An aspartate projects from a helix in the middle of this site, with a tyrosine and an arginine a turn away. The target is a DUF2384 domain-containing protein from Aeromonas, possibly just one domain of it, and the binder is a 113-residue nanobody. All structures and binding changes here come from a model's predictions, and none is measured.

Target sequence: MPCDPLGAHQWIVAGVAPDIVYRLAELMKTDVGTVCQWADIGQSTLARKLRIAAPLSISQGARVYGVAQALDAALVFHRNDTVKTLSWLNRTAWGLGGVAPAKLLATPMGVQAVVDLVGRIRHGVCL

Starting nanobody: DVQLQASGGGSVQAGGSLRLSCVASQNISSDYTVGWYRQVPGSQRERVALILSDRIDYAGSVEGRFTISRDNAKNSIYLQMNNLKPEDSAVYYCRAGLYVNYWGQGTQVTVSS

In silico complex, binder last:
């Protein structure tokens, strides 16, 4: 995935393949439904787009990119321990106003809040 | 830039078999999603079979009759089509990709009753 803002924009506008959602689920050793919840994408919509080889919409692709940024920051913070990372994502955090990080991943502002919470700026990070 | 070349299409009678091949111009790693889609004129392209990581996903209409496989050493993707039916007639396209998907030009399959 592109790690710079301009490259990310161009990739998203060109049409993100729905396959990326499945790859994120695999990365986190979790199910695709969980990643769909993080990115606010209907699981039936995702399945249909995969079936007909349609790209994600610009808004869906942007949400998936944001999820990937947050997951990368959280994995780095937890030294790539997926079990600890998933547990942390689902736990309410005082630094997020009592909301779990997993509830904030569908907006760029929420993604930024999660990335800031782990104390790192994720400009230019590639998966 | 990966280029995909599909081959193996043709005309067969119902009940017959065909084997489609798709060769990539570059190494396709095991991470790549690979698969076959098909399209009849006037319809949307539809999934026939996909390999997503270690999972294989078939359209219900072809399950049990079609088998997808890949040979990473030969940069090739295959579709074995058995017990072909007239409704299987279509242009078959291979795809491969990690974050960006690449498509073959297609190969025509025609099944006559």
């Amino acid at each position: 995935m592109p790690c710079d803002p301009l490259g990310a924009h161009q990739w998203i506008v060109a049409g993100v393949a729905p396959d990326i959602v499945y790859r994120l689920a695999e990365l986190m050793k979790t199910d695709v439904g969980t990643v769909c919840q993080w990115a606010d994408i209907g699981q039936s919509t995702l399945a249909r787009k995969l079936r007909i080889a349609a790209p994600l919409s610009i808004s869906q692709g942007a949400r998936v990119y944001g999820v990937a940024q947050a997951l990368d920051a959280a994995l780095v913070f937890h030294r790539n321990d997926t079990v600890k990372t998933l547990s942390w994502l689902n736990r309410t955090a005082w630094g997020l106003g009592g909301v779990a990080p997993a509830k904030l991943l569908a907006t760029p502002m929420g993604v930024q809040a999660v990335v800031d919470l782990v104390g790192r700026i994720r400009h230019g990070v590639c998966l | 830039d990966v280029q995909l070349q599909a081959s193996g299409g043709g005309s067969v009678q119902a009940g017959g078999s065909l084997r489609l091949s798709c060769v990539a111009s570059q190494n396709i790693s095991s991470d790549y999603t690979v698969g076959w889609y098909r399209q009849v004129p006037g319809s949307q392209r539809e999934r026939v079979a996909l390999i997503l990581s270690d999972r294989i996903d078939y359209a219900g209409s072809v399950e049990g009759r079609f088998t997808i496989s890949r040979d990473n050493a030969k940069n090739s993707i295959y579709l074995q089509m058995n017990n072909l039916k007239p409704e299987d007639s279509a242009v078959y396209y291979c795809r491969a990709g990690l974050y960006v998907n690449y498509w073959g030009q297609g190969t025509q399959v025609t099944v006559s009753s």

Numbering runs sequentially along each chain, without an antibody scheme. That aspartate is target D19, which starts out paired with binder R95 and T33. Each design edits the parent sequence, meaning the best one so far, and is compared with it.

Y99F removes the hydroxyl from a CDR3 tyrosine that rests against target M1 and I20. Predicted binding by this variant trails that of the parent sequence by a wide margin. The model can no longer place the nanobody reliably. The hydroxyl has no evident hydrogen bond to the target, so the contacts don't explain the loss.

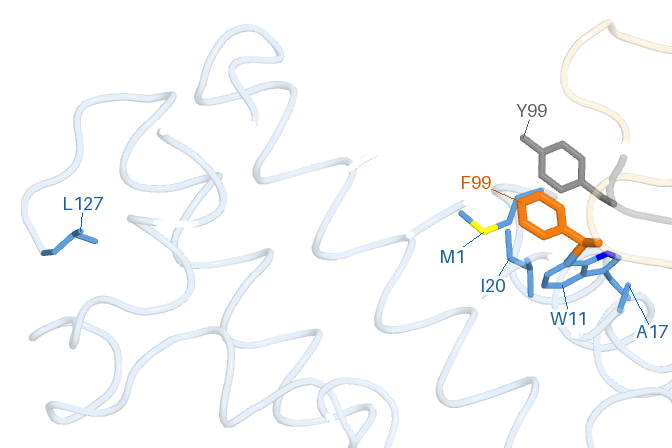
Y99F near target M1, W11 and I20, with the old side chain gray, the new one orange and target residues blue. Dashes in these pictures mark polar contacts in a single prediction; some don't hold up in repeat predictions, and the text doesn't count them.

L52Y/R95S/L98K replaces a CDR2 leucine lying against target Y22, the CDR3 arginine that forms a salt bridge with target D19, and a CDR3 leucine touching target R23. Computed affinity turns out much lower, with no dependable pose. Serine cannot supply the salt bridge, and lysine would bring a positive charge close to R23, so either could contribute.

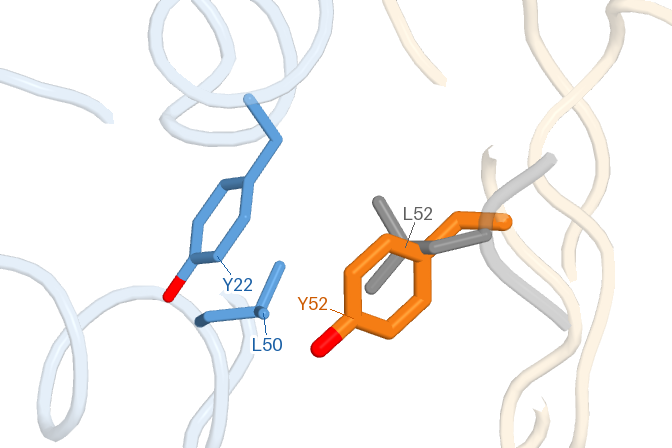
L52Y beside target Y22 and L50, with the variant overlaid on the earlier pose.

S53K/R55T/L98S changes two CDR2 residues, the serine hydrogen-bonded to target E26 and an arginine grazing target Y22, along with the leucine on target R23. Placed in the parent sequence, these edits shift predicted binding sharply for the worse. The pose is uncertain. Lysine might seem a natural partner for E26, but any benefit could be hidden by the loss of leucine packing at binder position 98.

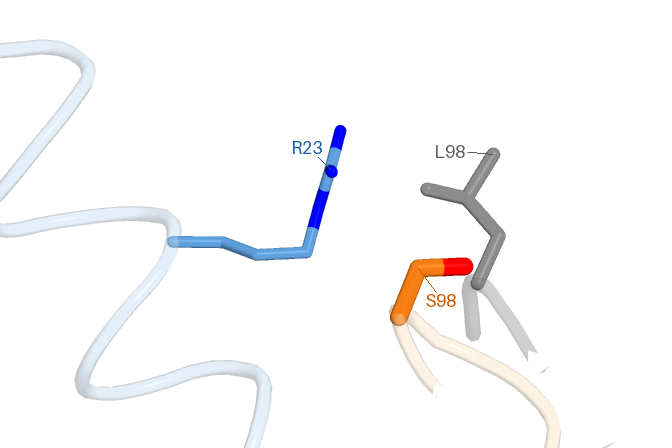
L98S next to target R23.

D31S/Y32V alters CDR1, where D31 makes a backbone hydrogen bond to target R23 and Y32 only brushes it. The variant looks like a much worse binder than the parent sequence in the prediction. No convincing complex emerges. Those modest contacts hardly account for this, though the tyrosine may help shape the loop.

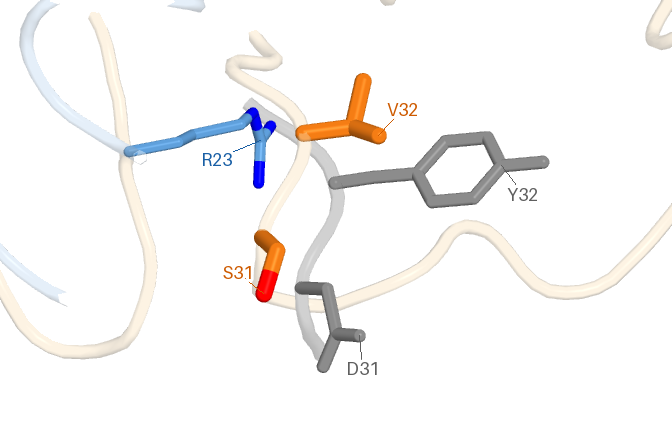
D31S/Y32V near target R23, with the variant overlaid on the earlier pose.

L52N/L98F/V100M swaps the leucines on target Y22 and R23, plus a CDR3 valine that just reaches target W11. The modelled interaction loses a great deal of strength against the parent sequence, and the docking becomes unreliable. A polar asparagine may be a poor replacement against the Y22 ring, but the three edits can't be separated.

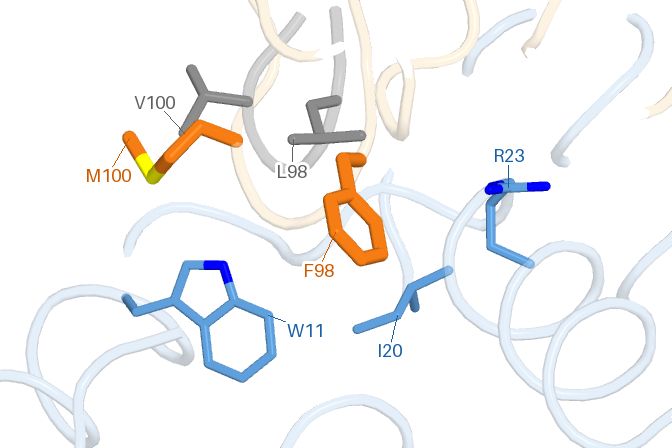
L98F and V100M with target W11, I20 and R23.

L52V/S53G shrinks the adjacent CDR2 residues that contact target Y22 and E26. Once these edits are in the sequence, affinity is expected to be far lower. The model finds no settled arrangement. Valine has less reach than leucine, and glycine gives up the hydroxyl while adding flexibility, so the loop plausibly loses its hold on this helix.

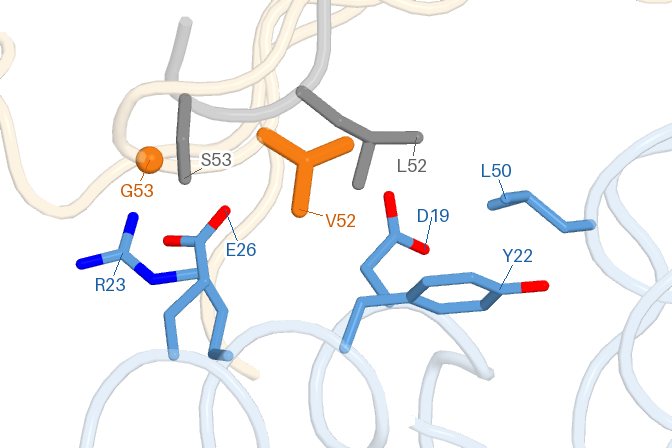
L52V/S53G facing target Y22, R23 and E26.

D31Q/V100H replaces the CDR1 aspartate bonded to target R23 and the CDR3 valine at the edge of target W11. Predicted binding by this variant far surpasses that of the parent sequence. Q31 keeps the backbone hydrogen bond to R23, while H100 lies against target W11 and A14 and hydrogen-bonds to the W11 backbone. Binder Y99 also gains a backbone-to-backbone bond with target A17. Histidine offers both a flat ring and polar nitrogens, which probably suits this spot, although the gain belongs to the pair. This becomes the parent sequence.

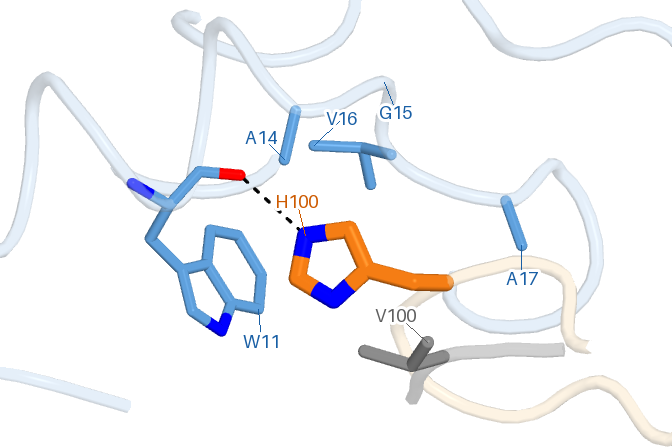
V100H among target W11, A14, G15, V16 and A17.

Y99K puts a flexible, charged side chain in place of the tyrosine, which now touches target W11 and I20 and bonds to the A17 backbone. Predicted affinity following this edit is much lower. K99 still contacts W11 and makes a backbone hydrogen bond to it, but the I20 and A17 contacts disappear. Binder L98 also leaves target R23, and H100 loses its bond to W11. The tyrosine seems to position its CDR3 neighbors as well as itself.

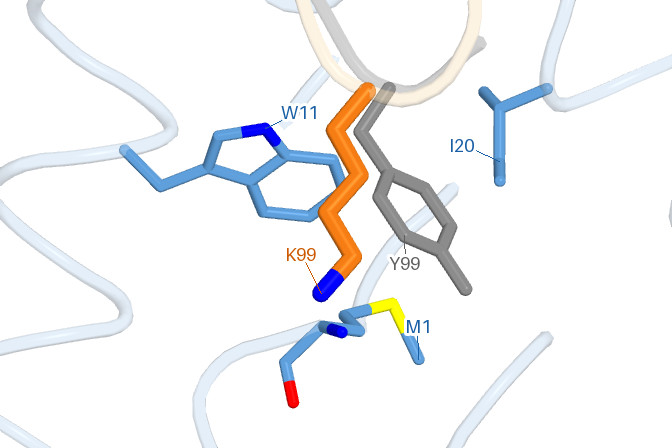
Y99K with target M1, W11 and I20.

R95M/N101L makes two CDR3 residues nonpolar: the arginine paired with target D19, and an asparagine hydrogen-bonded to the backbone of target A53. In the parent sequence, they move computed binding strongly in the unfavorable direction. M95 has no stable contact with the target, whereas L101 nestles against target A17, A53, A54 and P55. The added packing apparently cannot make up for losing both polar interactions.

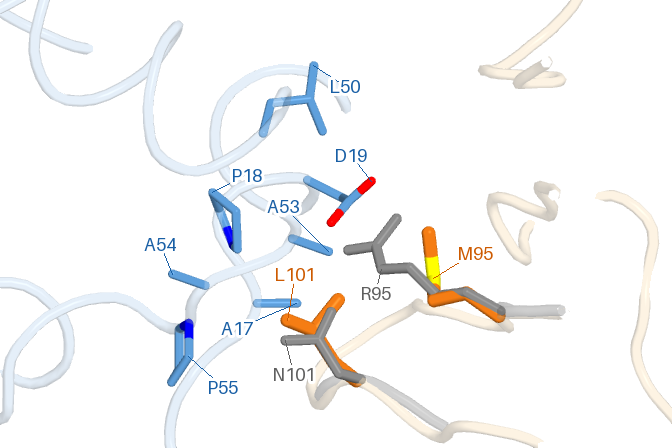
R95M/N101L around target D19, A53, A54 and P55.

N101Q lengthens that asparagine, the partner of the target A53 backbone, by one methylene. This variant is predicted to be a better binder than the parent sequence. Q101 retains the hydrogen bond and now also packs against A53, so the extra carbon probably adds contact without sacrificing the amide. The edit is carried forward.

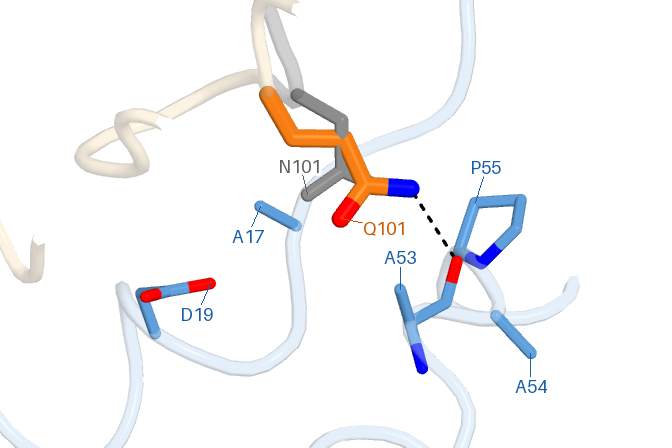
N101Q beside target A53, A54 and P55.

T33P/Y99Q/H100M changes a CDR1 threonine now hydrogen-bonded to target D19 and R23, the tyrosine on target W11, I20 and A17, and the histidine on target W11 and A14. The computed interaction is far weaker than that of the parent sequence. There is no trustworthy pose to inspect. Proline lacks the hydroxyl and CDR3 loses two rings, so several anchors are probably disturbed together.

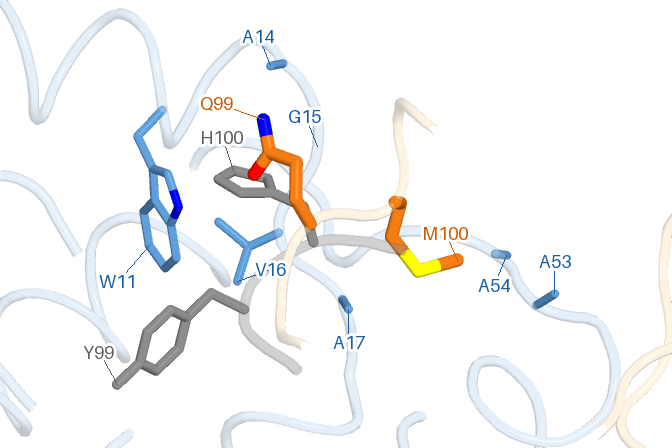
Y99Q and H100M near target W11, A14 and A17.

Y99M/Q101M substitutes methionine for both the tyrosine on target W11 and I20 and the glutamine bonded to target A53. With these edits in place, expected affinity is much lower. M99 keeps the A17 backbone bond and touches target M1 and W11, but not I20. M101 packs against target A53 and P55 without a hydrogen bond. Elsewhere, binder T33 loses its bond to target R23, binder Y37 leaves target I52, and binder L98 loses a backbone bond to target I20. Hydrophobicity alone appears insufficient to seat this loop.

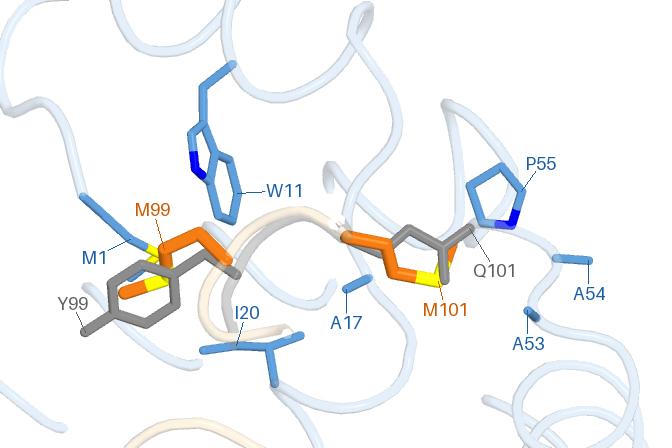
Y99M/Q101M with target M1, W11, I20, A53 and P55.

Y32H/T33S/Y99F edits the tyrosine skimming target R23, the threonine bonded to target D19 and R23, and the tyrosine on target W11 and I20. Modelled binding falls far behind that of the parent sequence, and the nanobody's placement is doubtful. Y99F did the same by itself in the starting sequence, so this says little about the two CDR1 edits.

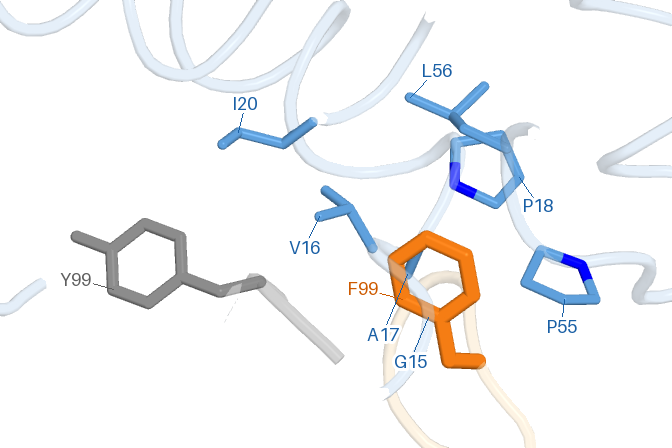
Y99F near target A17, P18 and I20, with the variant overlaid on the earlier pose.

S29D/T33S/R55K changes a CDR1 serine with no lasting target contact, the threonine on target D19 and R23, and the CDR2 arginine at the fringe of target Y22. Predicted affinity turns out higher. S33 keeps the bond to D19 but not to R23, and neither D29 nor K55 contacts the target consistently. Binder L52 takes over from binder L50 in packing against target L50, while binder L98 loses its backbone bond to target I20. These shifts offer no clear explanation for the gain. All three edits enter the parent sequence.

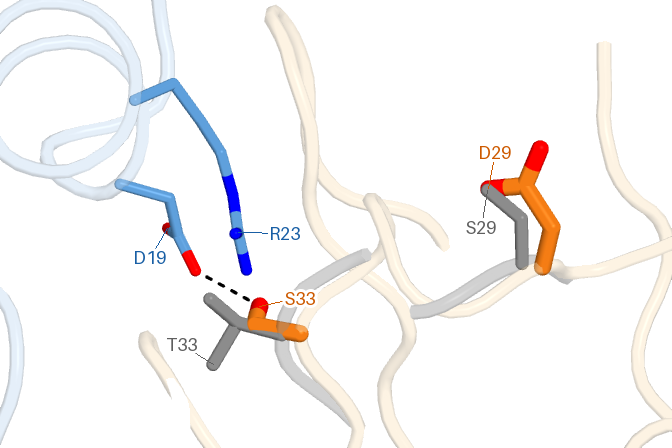
S29D and T33S with target D19 and R23.

G97Y/Y99K/Q101V reworks CDR3 at a glycine just touching target D19, the tyrosine on target W11 and I20, and the glutamine bonded to target A53. Introduced into the parent sequence, the edits shift predicted binding unfavorably. Y97 packs against target A17 and D19, K99 makes a backbone hydrogen bond to target W11, and V101 only grazes A17. Binder S33 and L52 gain packing on D19, and binder L50 returns to target L50. However, binder Q31 and L98 lose target R23, and binder S53 loses target E26. The new contacts seem a poor trade for the old ones.

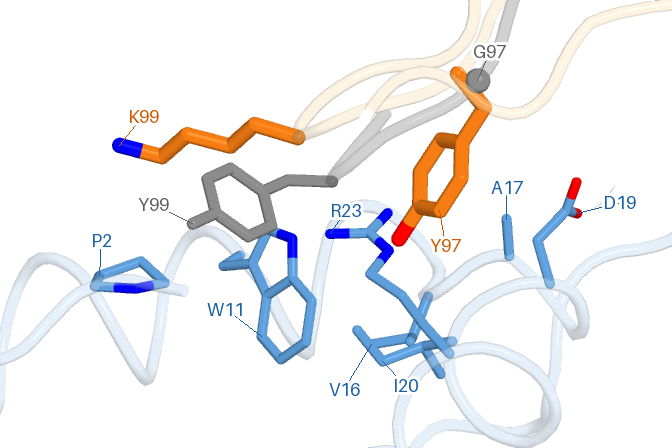
G97Y and Y99K near target W11, A17, D19 and I20, with the old binder overlaid on the new pose.

Q31D/L52I restores aspartate where glutamine makes a backbone bond to target R23, and moves the branch point of the leucine on target Y22 and L50. The variant looks like neither a better nor a worse binder in the model, and the parent sequence stays. I52 keeps both contacts and adds target D19, and binder L98 regains its backbone bond to target I20. D31 loses the R23 bond and sits near the like charge of target E26. The effects may cancel. The result also hints that V100H mattered more than D31Q in the earlier gain.

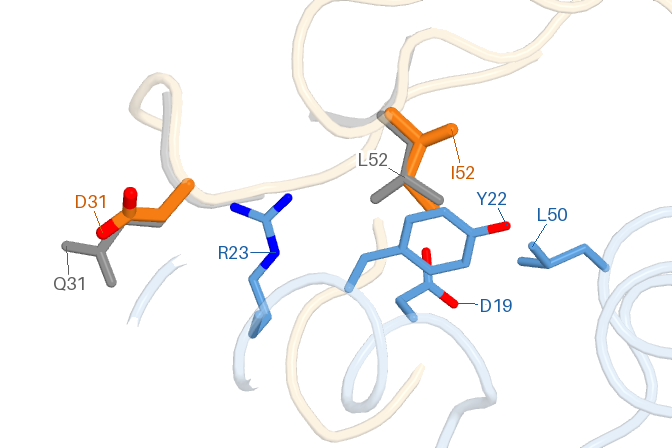
Q31D/L52I with target D19, Y22, R23 and L50.

S33W/R95T/G97L replaces three binder residues around target D19: its hydrogen-bonding serine, its salt-bridging arginine and the glycine that skims it. The predicted interaction loses much of its strength against the parent sequence. No reliable complex forms in the model. The likely problem is a carboxylate stripped of its usual partners and crowded by bulky hydrophobic groups.

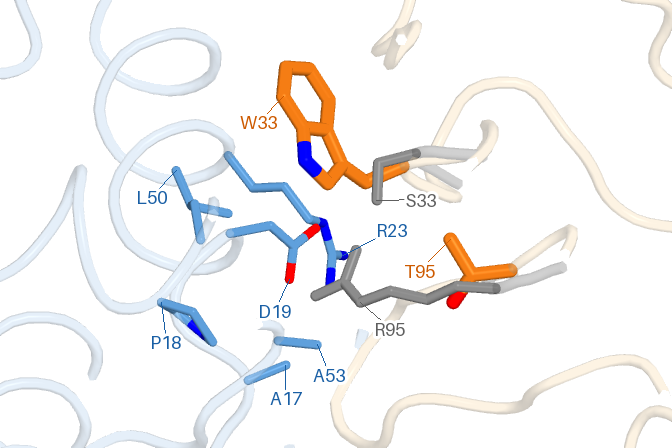
S33W and R95T around target A17, D19 and R23.

The best design overall carries S29D/D31Q/T33S/R55K/V100H/N101Q. It is predicted to bind far better than the starting nanobody, with a confidently modelled interface.

Final nanobody: DVQLQASGGGSVQAGGSLRLSCVASQNIDSQYSVGWYRQVPGSQRERVALILSDKIDYAGSVEGRFTISRDNAKNSIYLQMNNLKPEDSAVYYCRAGLYHQYWGQGTQVTVSS

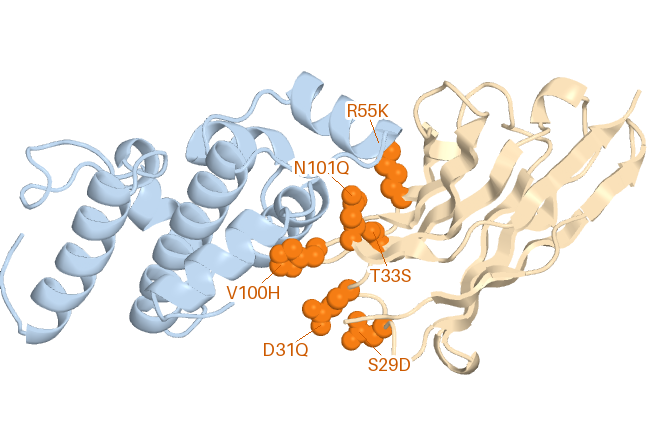
The final complex, with the target pale blue, the binder pale orange and side chains that differ from the start as orange spheres.

The predictions favor giving target D19 an arginine at binder position 95 and a small hydroxyl side chain at 33. In CDR3, they favor tyrosine at 99 against target W11 and I20, histidine at 100 against target W11 and A14, and glutamine at 101 reaching the target A53 backbone. They also favor keeping leucine or isoleucine at 52 on target Y22 and L50, serine at 53 for target E26, and leucine at 98 on target R23. Binder framework residues Y37, Q44, R47 and W103 contact the target from L50 to A53, but were never varied.

Avoid replacing binder Y99, even with phenylalanine, and be wary of trading the polar contacts at 95 and 101 for hydrophobic packing. Every design that changes binder R95 or L98 also has much weaker predicted binding, though each includes other edits, so the evidence there is less direct than for Y99.